# Minibinder design against a clostridial HTH LytTR-type domain-containing protein

The target is an HTH LytTR-type domain-containing protein from Clostridia.

Target sequence: MKLIVNQDLQIPETEITIRCACMDSRLERLINQIRQYAFSLTGYQEDKEYQLPLDQIFFMDTVDGKTFLYLEKEVYTCRDTLTSLEERLSRTSFTRISKSCLVNTSFLKSVRPLYNHRLEAILQNGEKLIITRNYIEPLKEKLKGANL

Starting binder sequence: MNLKLYVLPDFVMLERDGSMVMQRKSYLTRKIFVDEYTELLPDLDPEEAREIMQEVYDKYLEEVAEENQ

This is the structural model for those sequences.
Amino acid sequence: MKLIVNQDLQIPETEITIRCACMDSRLERLINQIRQYAFSLTGYQEDKEYQLPLDQIFFMDTVDGKTFLYLEKEVYTCRDTLTSLEERLSRTSFTRISKSCLVNTSFLKSVRPLYNHRLEAILQNGEKLIITRNYIEPLKEKLKGANL
Amino acid sequence: MNLKLYVLPDFVMLERDGSMVMQRKSYLTRKIFVDEYTELLPDLDPEEAREIMQEVYDKYLEEVAEENQ
Repeated sequence: MKLIVNQDLQIPETEITIRCACMDSRLERLINQIRQYAFSLTGYQEDKEYQLPLDQIFFMDTVDGKTFLYLEKEVYTCRDTLTSLEERLSRTSFTRISKSCLVNTSFLKSVRPLYNHRLEAILQNGEKLIITRNYIEPLKEKLKGANL
Repeated sequence: MNLKLYVLPDFVMLERDGSMVMQRKSYLTRKIFVDEYTELLPDLDPEEAREIMQEVYDKYLEEVAEENQ
């Protein structure tokens, strides 16, 4: 097995390319470990640890200094801060929409105005979130620039 | 009145004076566009706002058709 690592400061996100003549069980296990590490977050429920795929998380918030991850039907706690998560996820579909909330724009259905320079985001599962004034322009830029 | 239309890959967005409406294209209907997006035009008569949104919707359809060419 040959490992090649190429650094290119111009790429927008880390790429992992696997070229093989045959997909065997050892390679499949390696791919699954990479997928679990690269595309998931660690969440906790009743002191049990879970690996949560990013594409299943609708949004995240912080309440009283504690970070929560919201999936379609389940809520998990996360030991990372919302600021740390924002930095880690900056090249994903996640973006900050308020001081206390990150949203996965892959689940964003619509946005409409509220009073006092706020907007309401509606997610595909019907969840309603508030976009506050300072986060409106960043959200617009995220949506216009397409998530790389 | 500065009403700006953006046709993005997955969304349509309308901006006015720092506010916006946005809809994922797969959920967009003419009724949503014409009836609900008048929220950007609260200072206009409701029928006038609907007429404006109909014109913007027609422009949206033209831009989508051009993208497919």

All structures and binding effects described here are computed estimates, and only experiments could confirm them.

## 1. E15R

In the starting binder, the first parent, E15 sits on strand 2, where it lies against target K140 and forms salt bridges with K140 and K144. The arginine design is far inferior by the score, and the parent stays. No reliable binding pose emerges. Reversing the charge beside two lysines probably turns attraction into repulsion.

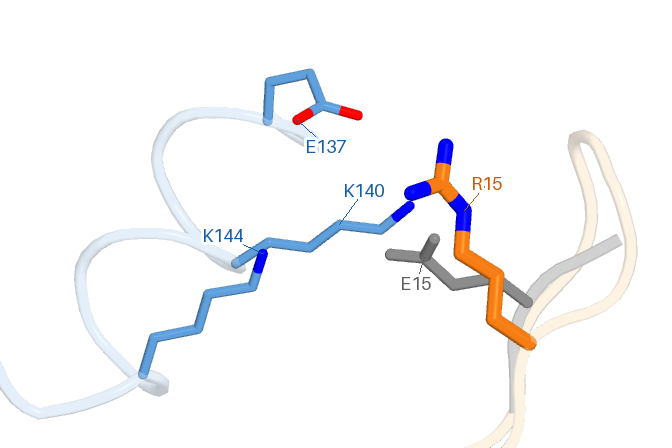
E15R near target E137, K140 and K144, with the old side chain in gray, the new one in orange and target residues in blue. Only one of the repeated predictions is pictured each time, with dashes for its possible hydrogen bonds; the text counts only contacts that most of the models share.

## 2. Y6I + E15K

Binder Y6, on strand 1, rests against target K144, one of the two lysines paired with E15. By the score, this design is inferior to the parent. I6 finds no consistent partner, K15 puts a positive charge close to target K140, and binder L8, M13 and M20 each lose a contact. Charge repulsion would fit both substitutions at position 15, although Y6I may add to the cost.

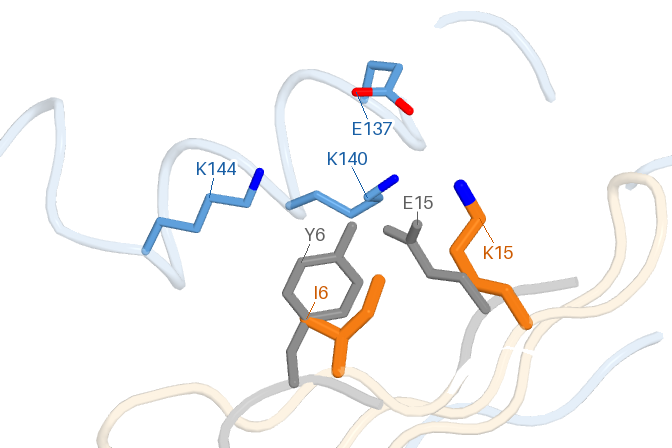
Y6I + E15K with target E137, K140 and K144.

## 3. M13I + Y27N

On binder strand 2, M13 touches target K144, while the loop residue Y27 lies against target K109 and Q124. The pair proves inferior by the score and is dropped. I13 contacts target L143 instead, N27 keeps only K109, and binder L8 comes away from L143 and K144. Reduced coverage of the target may explain the result, but either mutation could be responsible.

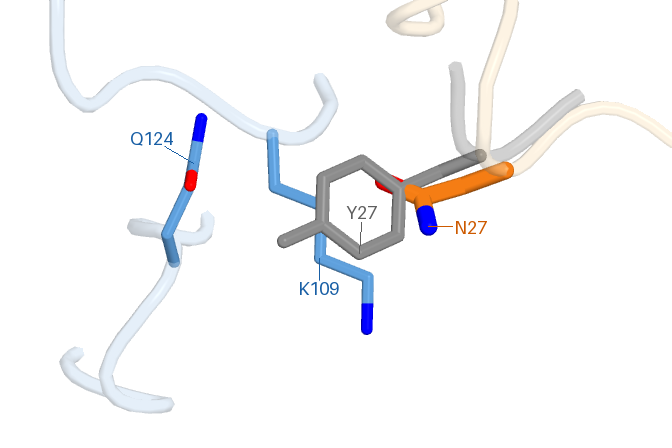
Y27N beside target K109 and Q124.

## 4. F11R + V21A

Binder F11, on strand 2, covers target L108 and L143, and V21, on strand 3, meets target P113. The score is essentially unchanged, so the parent is kept. R11 retains only L143, and A21 just grazes target V111 and P113. Binder L8 loses its contacts and R24 loses a hydrogen bond to target T105. New hydrogen bonds from the backbone of binder R16 and S19 to target K140, and a contact between binder L40 and P113, may offset these losses.

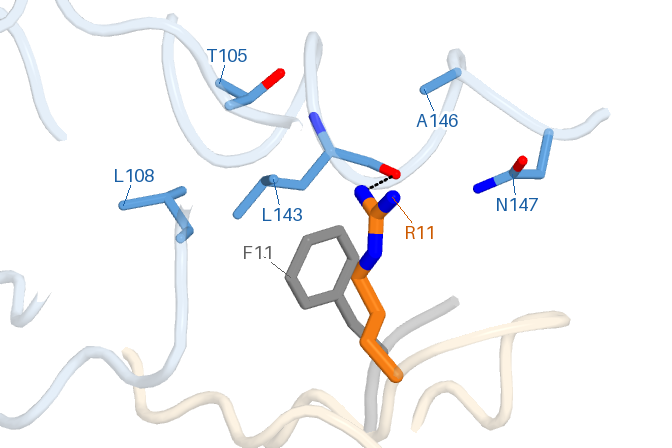
F11R among target T105, L108, L143, A146 and N147.

## 5. R24E + Y27H

From binder strand 3, R24 hydrogen-bonds to the backbone of target T105, S106 and L108, and also pairs backbone to backbone with K109. Binder Y27 touches K109 and Q124. The score rates the design inferior, and it is set aside.

E24 preserves the K109 pairing and gains a hydrogen bond to Q124, but loses the other three backbone partners. Arginine can donate hydrogen bonds to several carbonyls and glutamate cannot, which is a plausible cause. H27 also loses Q124, and binder L8 and F11 shed hydrophobic contacts. New hydrogen bonds to target K140 and K144 apparently do not compensate.

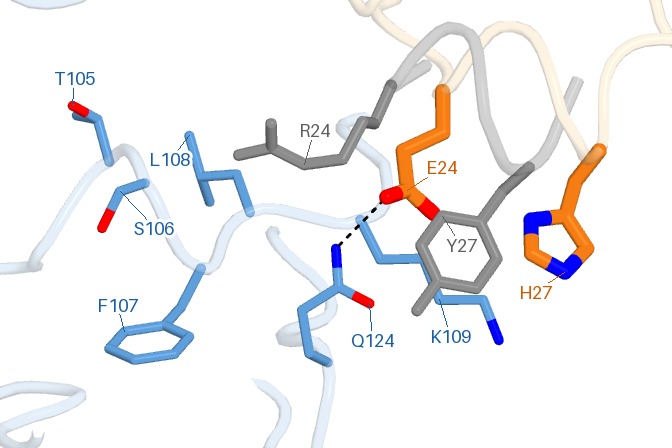
R24E + Y27H with target T105 through K109 and Q124.

## 6. S19E + Y27F

Binder S19, on strand 3, only skims target P113, L119 and K140, while Y27 lies on target K109 and Q124. This design is superior by the score and becomes the parent.

E19 settles against P113, and F27 keeps both of the tyrosine's partners, so the hydroxyl seems dispensable. Binder E39 adds packing against target R112, while Y6, M13 and E15 give up their contacts with target K144. Closer packing around R112 and P113 may help, but neither mutation can be credited alone.

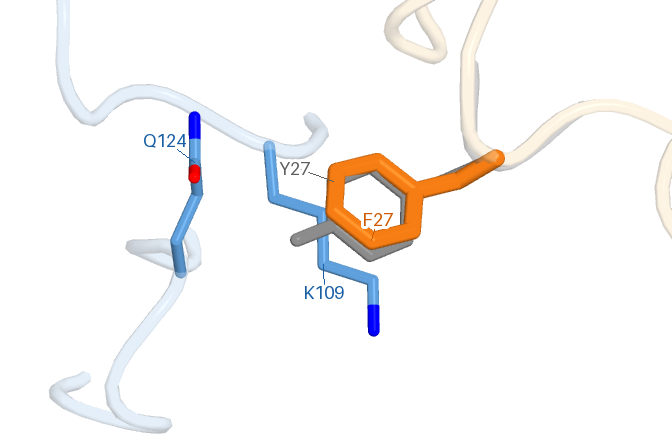
Y27F beside target K109 and Q124.

## 7. M13Y + Q23D

In the new parent, binder M13 lies against target K140, and Q23, on strand 3, lightly brushes target K109 and S110. The result is far inferior by the score and is discarded. The model cannot place the binder with confidence, leaving no contacts to interpret. Position 13 may depend on methionine's flexibility, and aspartate is generally a poor strand former, so both mutations are suspects.

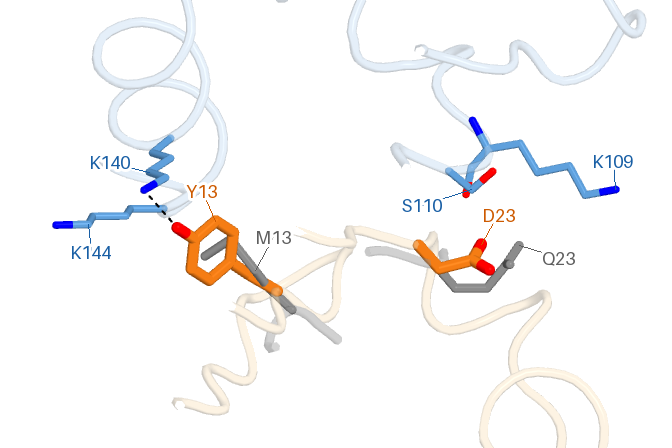
M13Y + Q23D with target K109, S110, K140 and K144.

## 8. P9I + M13L

Binder P9 sits in a loop with only a glancing contact to target L143, and M13 rests on target K140. By the score, the design is far inferior, so the parent stands. Its binding pose is too uncertain to read. Removing proline may loosen the turn between binder L8 and F11, or the branched leucine may fit poorly at position 13.

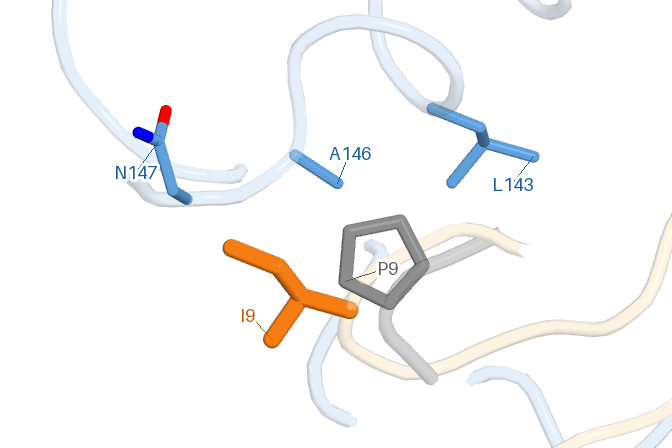
P9I near target L143, A146 and N147.

## 9. V21F + F27E

Binder V21 contacts target P113, and F27 spans target K109 and Q124. The combination is inferior by the score and is not kept. F21 reaches target R112 as well as P113, while E27 forms a salt bridge with K109 but lets go of Q124. Meanwhile E39, on the binder's first helix, loses all contact with R112 and P113, including its salt bridge. The ring at position 21 may crowd it out.

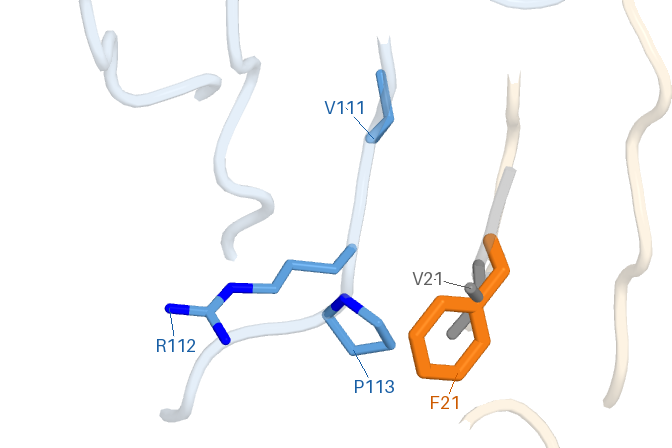
V21F with target V111, R112 and P113.

## 10. Q23Y + E36H

Binder Q23 makes only faint contact with target K109 and S110, and E36, on the first helix, has no stable target partner. The score finds this design superior, and it takes over as parent. Y23 lies against K109 and S110, and H36 hydrogen-bonds to the backbone of target V111. The gain probably comes from putting underused positions to work, though the share of each is unknown.

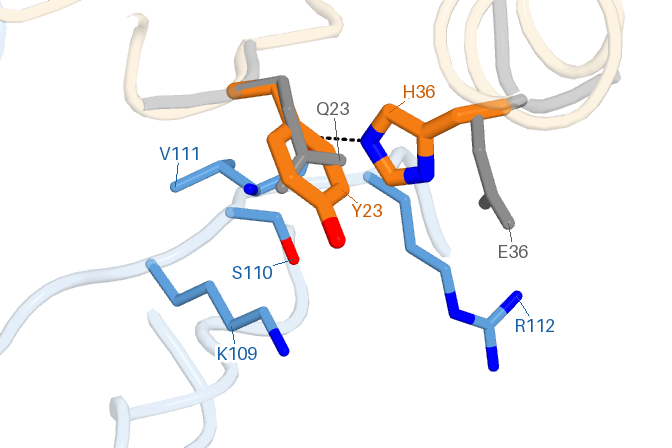
Q23Y + E36H along target K109, S110, V111 and R112.

## 11. E19K

In this parent, binder E19 only grazes target P113, L114, H117 and L119. Reversing its charge leaves the score about level, and glutamate stays. K19 rests on P113, while binder M22 loses target L108. Charge seems to matter little at this position, so the earlier gain from S19E + Y27F is unlikely to have depended on the negative charge.

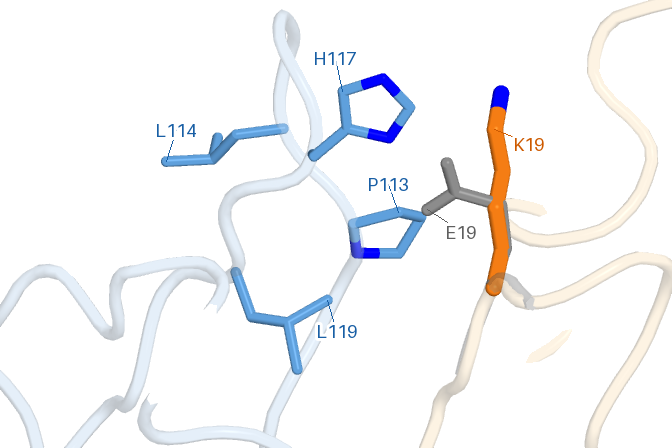
E19K near target P113, L114, H117 and L119.

## 12. V21A

Binder V21 sits against target P113. Trimming it to alanine gives a design that is superior by the score, and this is the new parent. A21 scarcely reaches target V111, R112 and P113, while binder M20 loses target L119 and M22 loses L108, so the contacts do not explain the gain.

A small residue may let the neighboring helix settle better, which would also fit V21F + F27E. The neutral F11R + V21A result could then reflect a cost from F11R, although that parent was different.

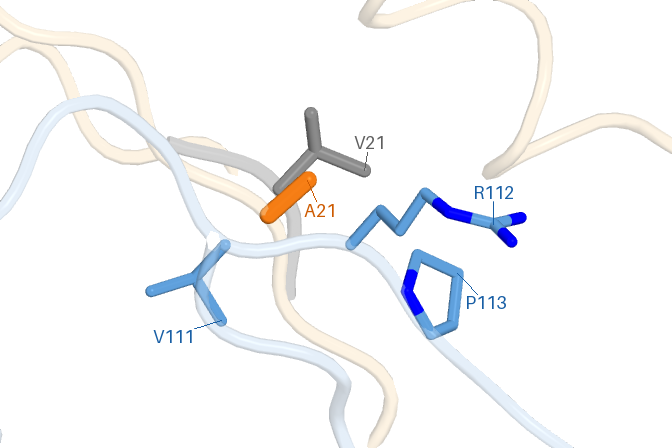
V21A with target V111, R112 and P113.

## 13. Y23N + L40N

Binder Y23 covers target K109 and S110, and L40, on the first helix, is at the fringe of target P113. This design is far inferior by the score and is rejected. N23 hardly reaches its partners. N40 contacts R112 and P113, but binder E39 loses its salt bridge with R112. That loss, thinner packing at position 23 and the removal of a leucine that may support the binder's core could all contribute.

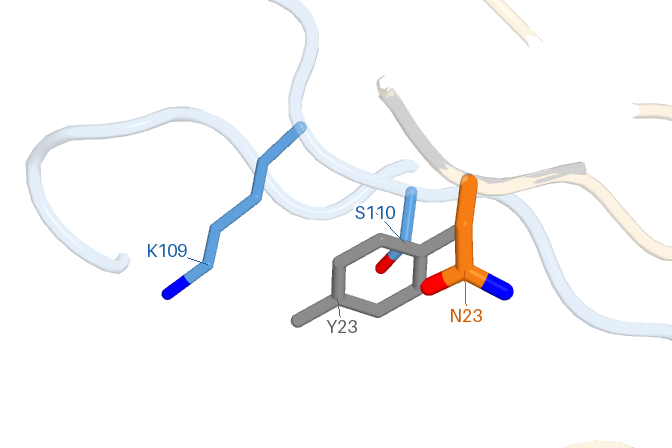
Y23N beside target K109 and S110.

## 14. F11I + Y23K

Binder F11 bridges target L108 and L143, and Y23 lies on target K109 and S110. The score places this pair as inferior, leaving the parent in place. I11 reaches only L143, and K23 makes little contact. Binder L8 and M22 both lose L143, and E15 still touches target K140 but without its salt bridge. Poorer coverage of the two target leucines likely outweighs new contacts from binder Y6 and M20, and a lysine beside K109 may also be unfavorable.

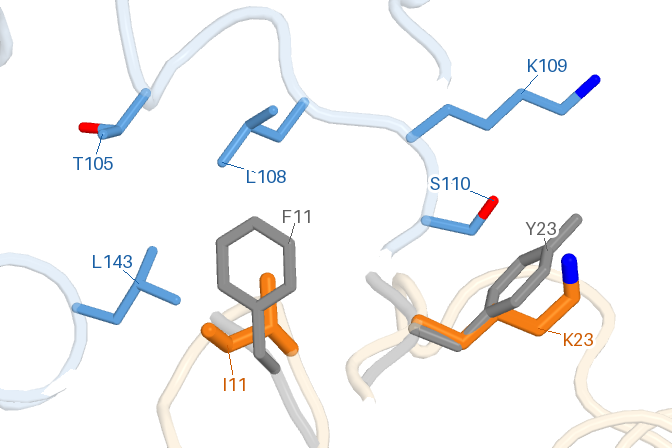
F11I + Y23K with target T105, L108, K109, S110 and L143.

## 15. V7I

Binder V7, on strand 1, has no lasting contact with the target. The isoleucine design is comparable by the score, and valine is retained. I7 does not engage the target either, as expected for a conservative change away from the interface.

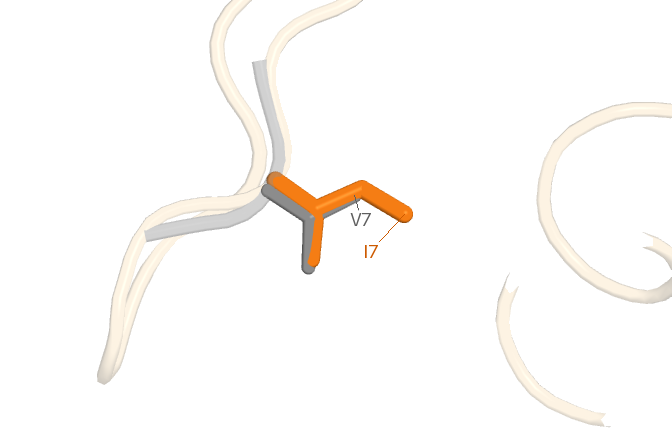
V7I, with no target residue close enough to be drawn.

## 16. Y23M

Binder Y23 rests against target K109 and S110. With methionine there, the score hardly moves, and the parent carries on. M23 keeps the S110 contact but not the one with K109. An aromatic ring therefore seems unnecessary, and a large uncharged side chain may be enough.

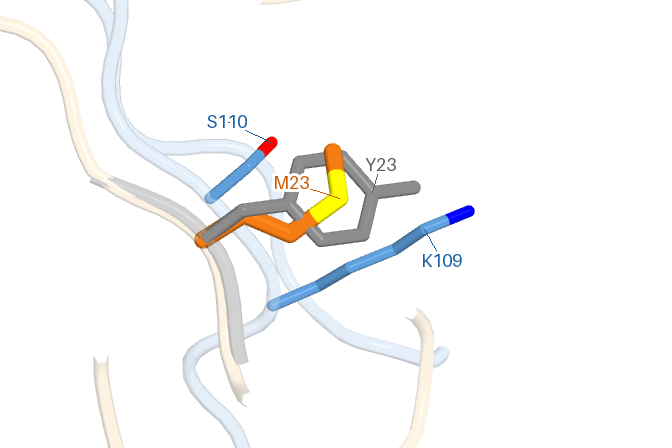
Y23M beside target K109 and S110.

## 17. F11W + M20G

Binder F11 sits on target L108 and L143, while M20, on strand 3, contacts target V111 and K140. By the score, the design is far inferior and goes no further. W11 keeps both leucines and adds target K109, though binder L8 loses L143. G20 only skims target P113 and L119. Glycine removes the methionine's packing and tends to destabilize strands, making it a likely cause, but the larger ring is not tested separately.

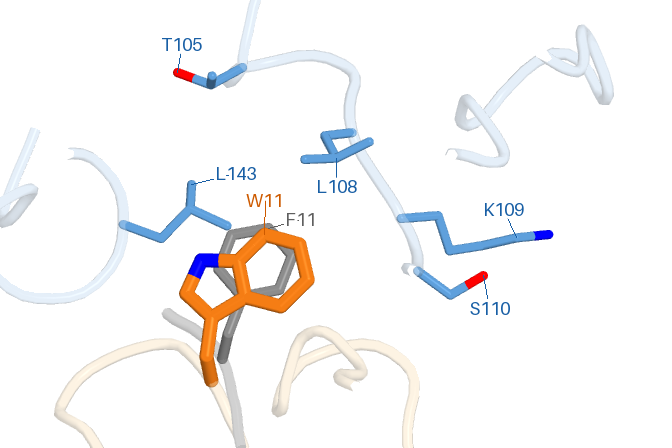
F11W among target T105, L108, K109, S110 and L143.

## 18. M20L + R24L

Binder M20 touches target V111 and K140, and R24 hydrogen-bonds to the backbone of target T105, S106, L108 and K109. The double leucine design comes out inferior by the score and is not adopted. L20 trades V111 for target L119, and binder F27 loses target Q124. L24 keeps its K109 contacts but, like E24, cannot make the other three hydrogen bonds. This recurring loss suggests that arginine matters, although both designs carry a second mutation.

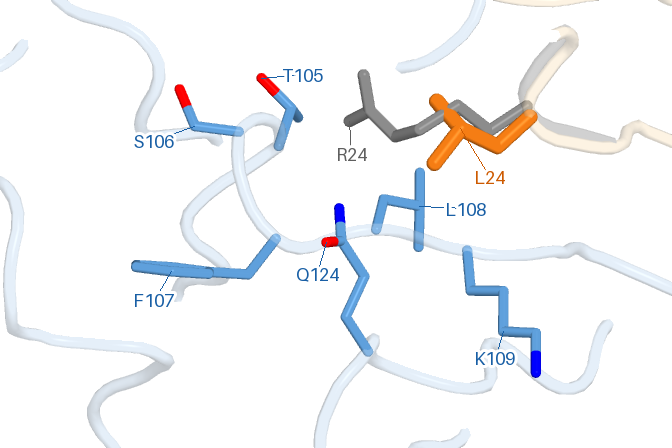
R24L with target T105 through K109 and Q124.

## 19. F27W + L40F

Binder F27 lies against target K109 and Q124, and L40 only brushes target P113. Enlarging both is far inferior by the score, and the parent remains. W27 keeps both partners and F40 gains contact with P113, so the contacts do not account for the drop. The extra bulk may strain the binder's own packing.

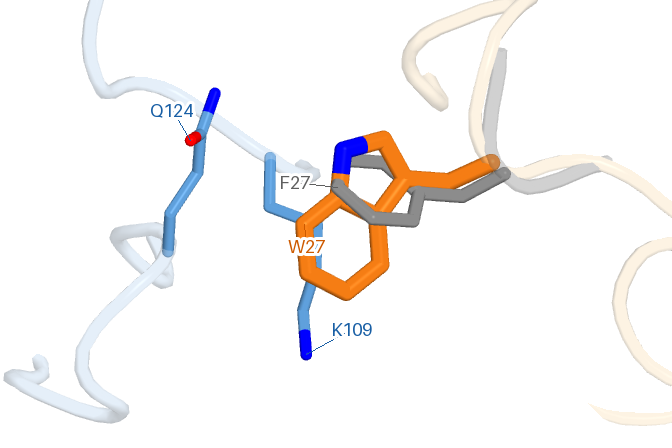
F27W beside target K109 and Q124.

## What the predictions favor

The best design overall is design 12, which carries S19E + V21A + Q23Y + Y27F + E36H. It is far superior to the starting binder by the score, and its interface is predicted with confidence.

Final binder sequence: MNLKLYVLPDFVMLERDGEMAMYRKSFLTRKIFVDHYTELLPDLDPEEAREIMQEVYDKYLEEVAEENQ

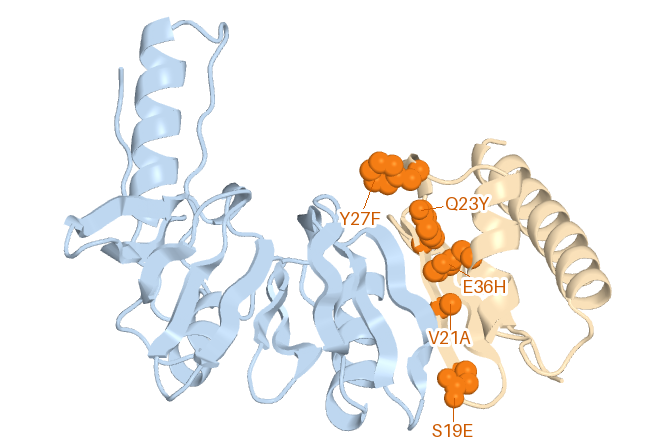
The whole final complex, with the target in pale blue, the binder in pale orange and the side chains that differ from the start as orange spheres.

The predictions favor a binder strand that pairs with the target's strand, through the backbone of binder M22 and R24 to target V111 and K109. Arginine at position 24 adds hydrogen bonds to the backbone of target T105, S106 and L108. Hydrophobic binder residues L8, F11, M20 and M22 together cover target L108, V111 and L143. Target K140 is best met by a negative charge at binder position 15, with M13 alongside.

Around this center, the models prefer a small residue at binder position 21, a large uncharged one such as tyrosine or methionine at 23, and phenylalanine at 27 against target K109 and Q124. From the binder's helix, H36 reaches the backbone of target V111, and E39 forms a salt bridge with R112. Position 19 accepts either charge.

The clearest thing to avoid is a positive charge at binder position 15. Designs that replace M13, M20, R24 or L40, or put aspartate, asparagine or lysine at 23, are also predicted to be inferior, though that evidence comes entirely from paired mutations. Added bulk at 21, 27 or 40 calls for similar caution, since new contacts alone do not ensure better predicted binding.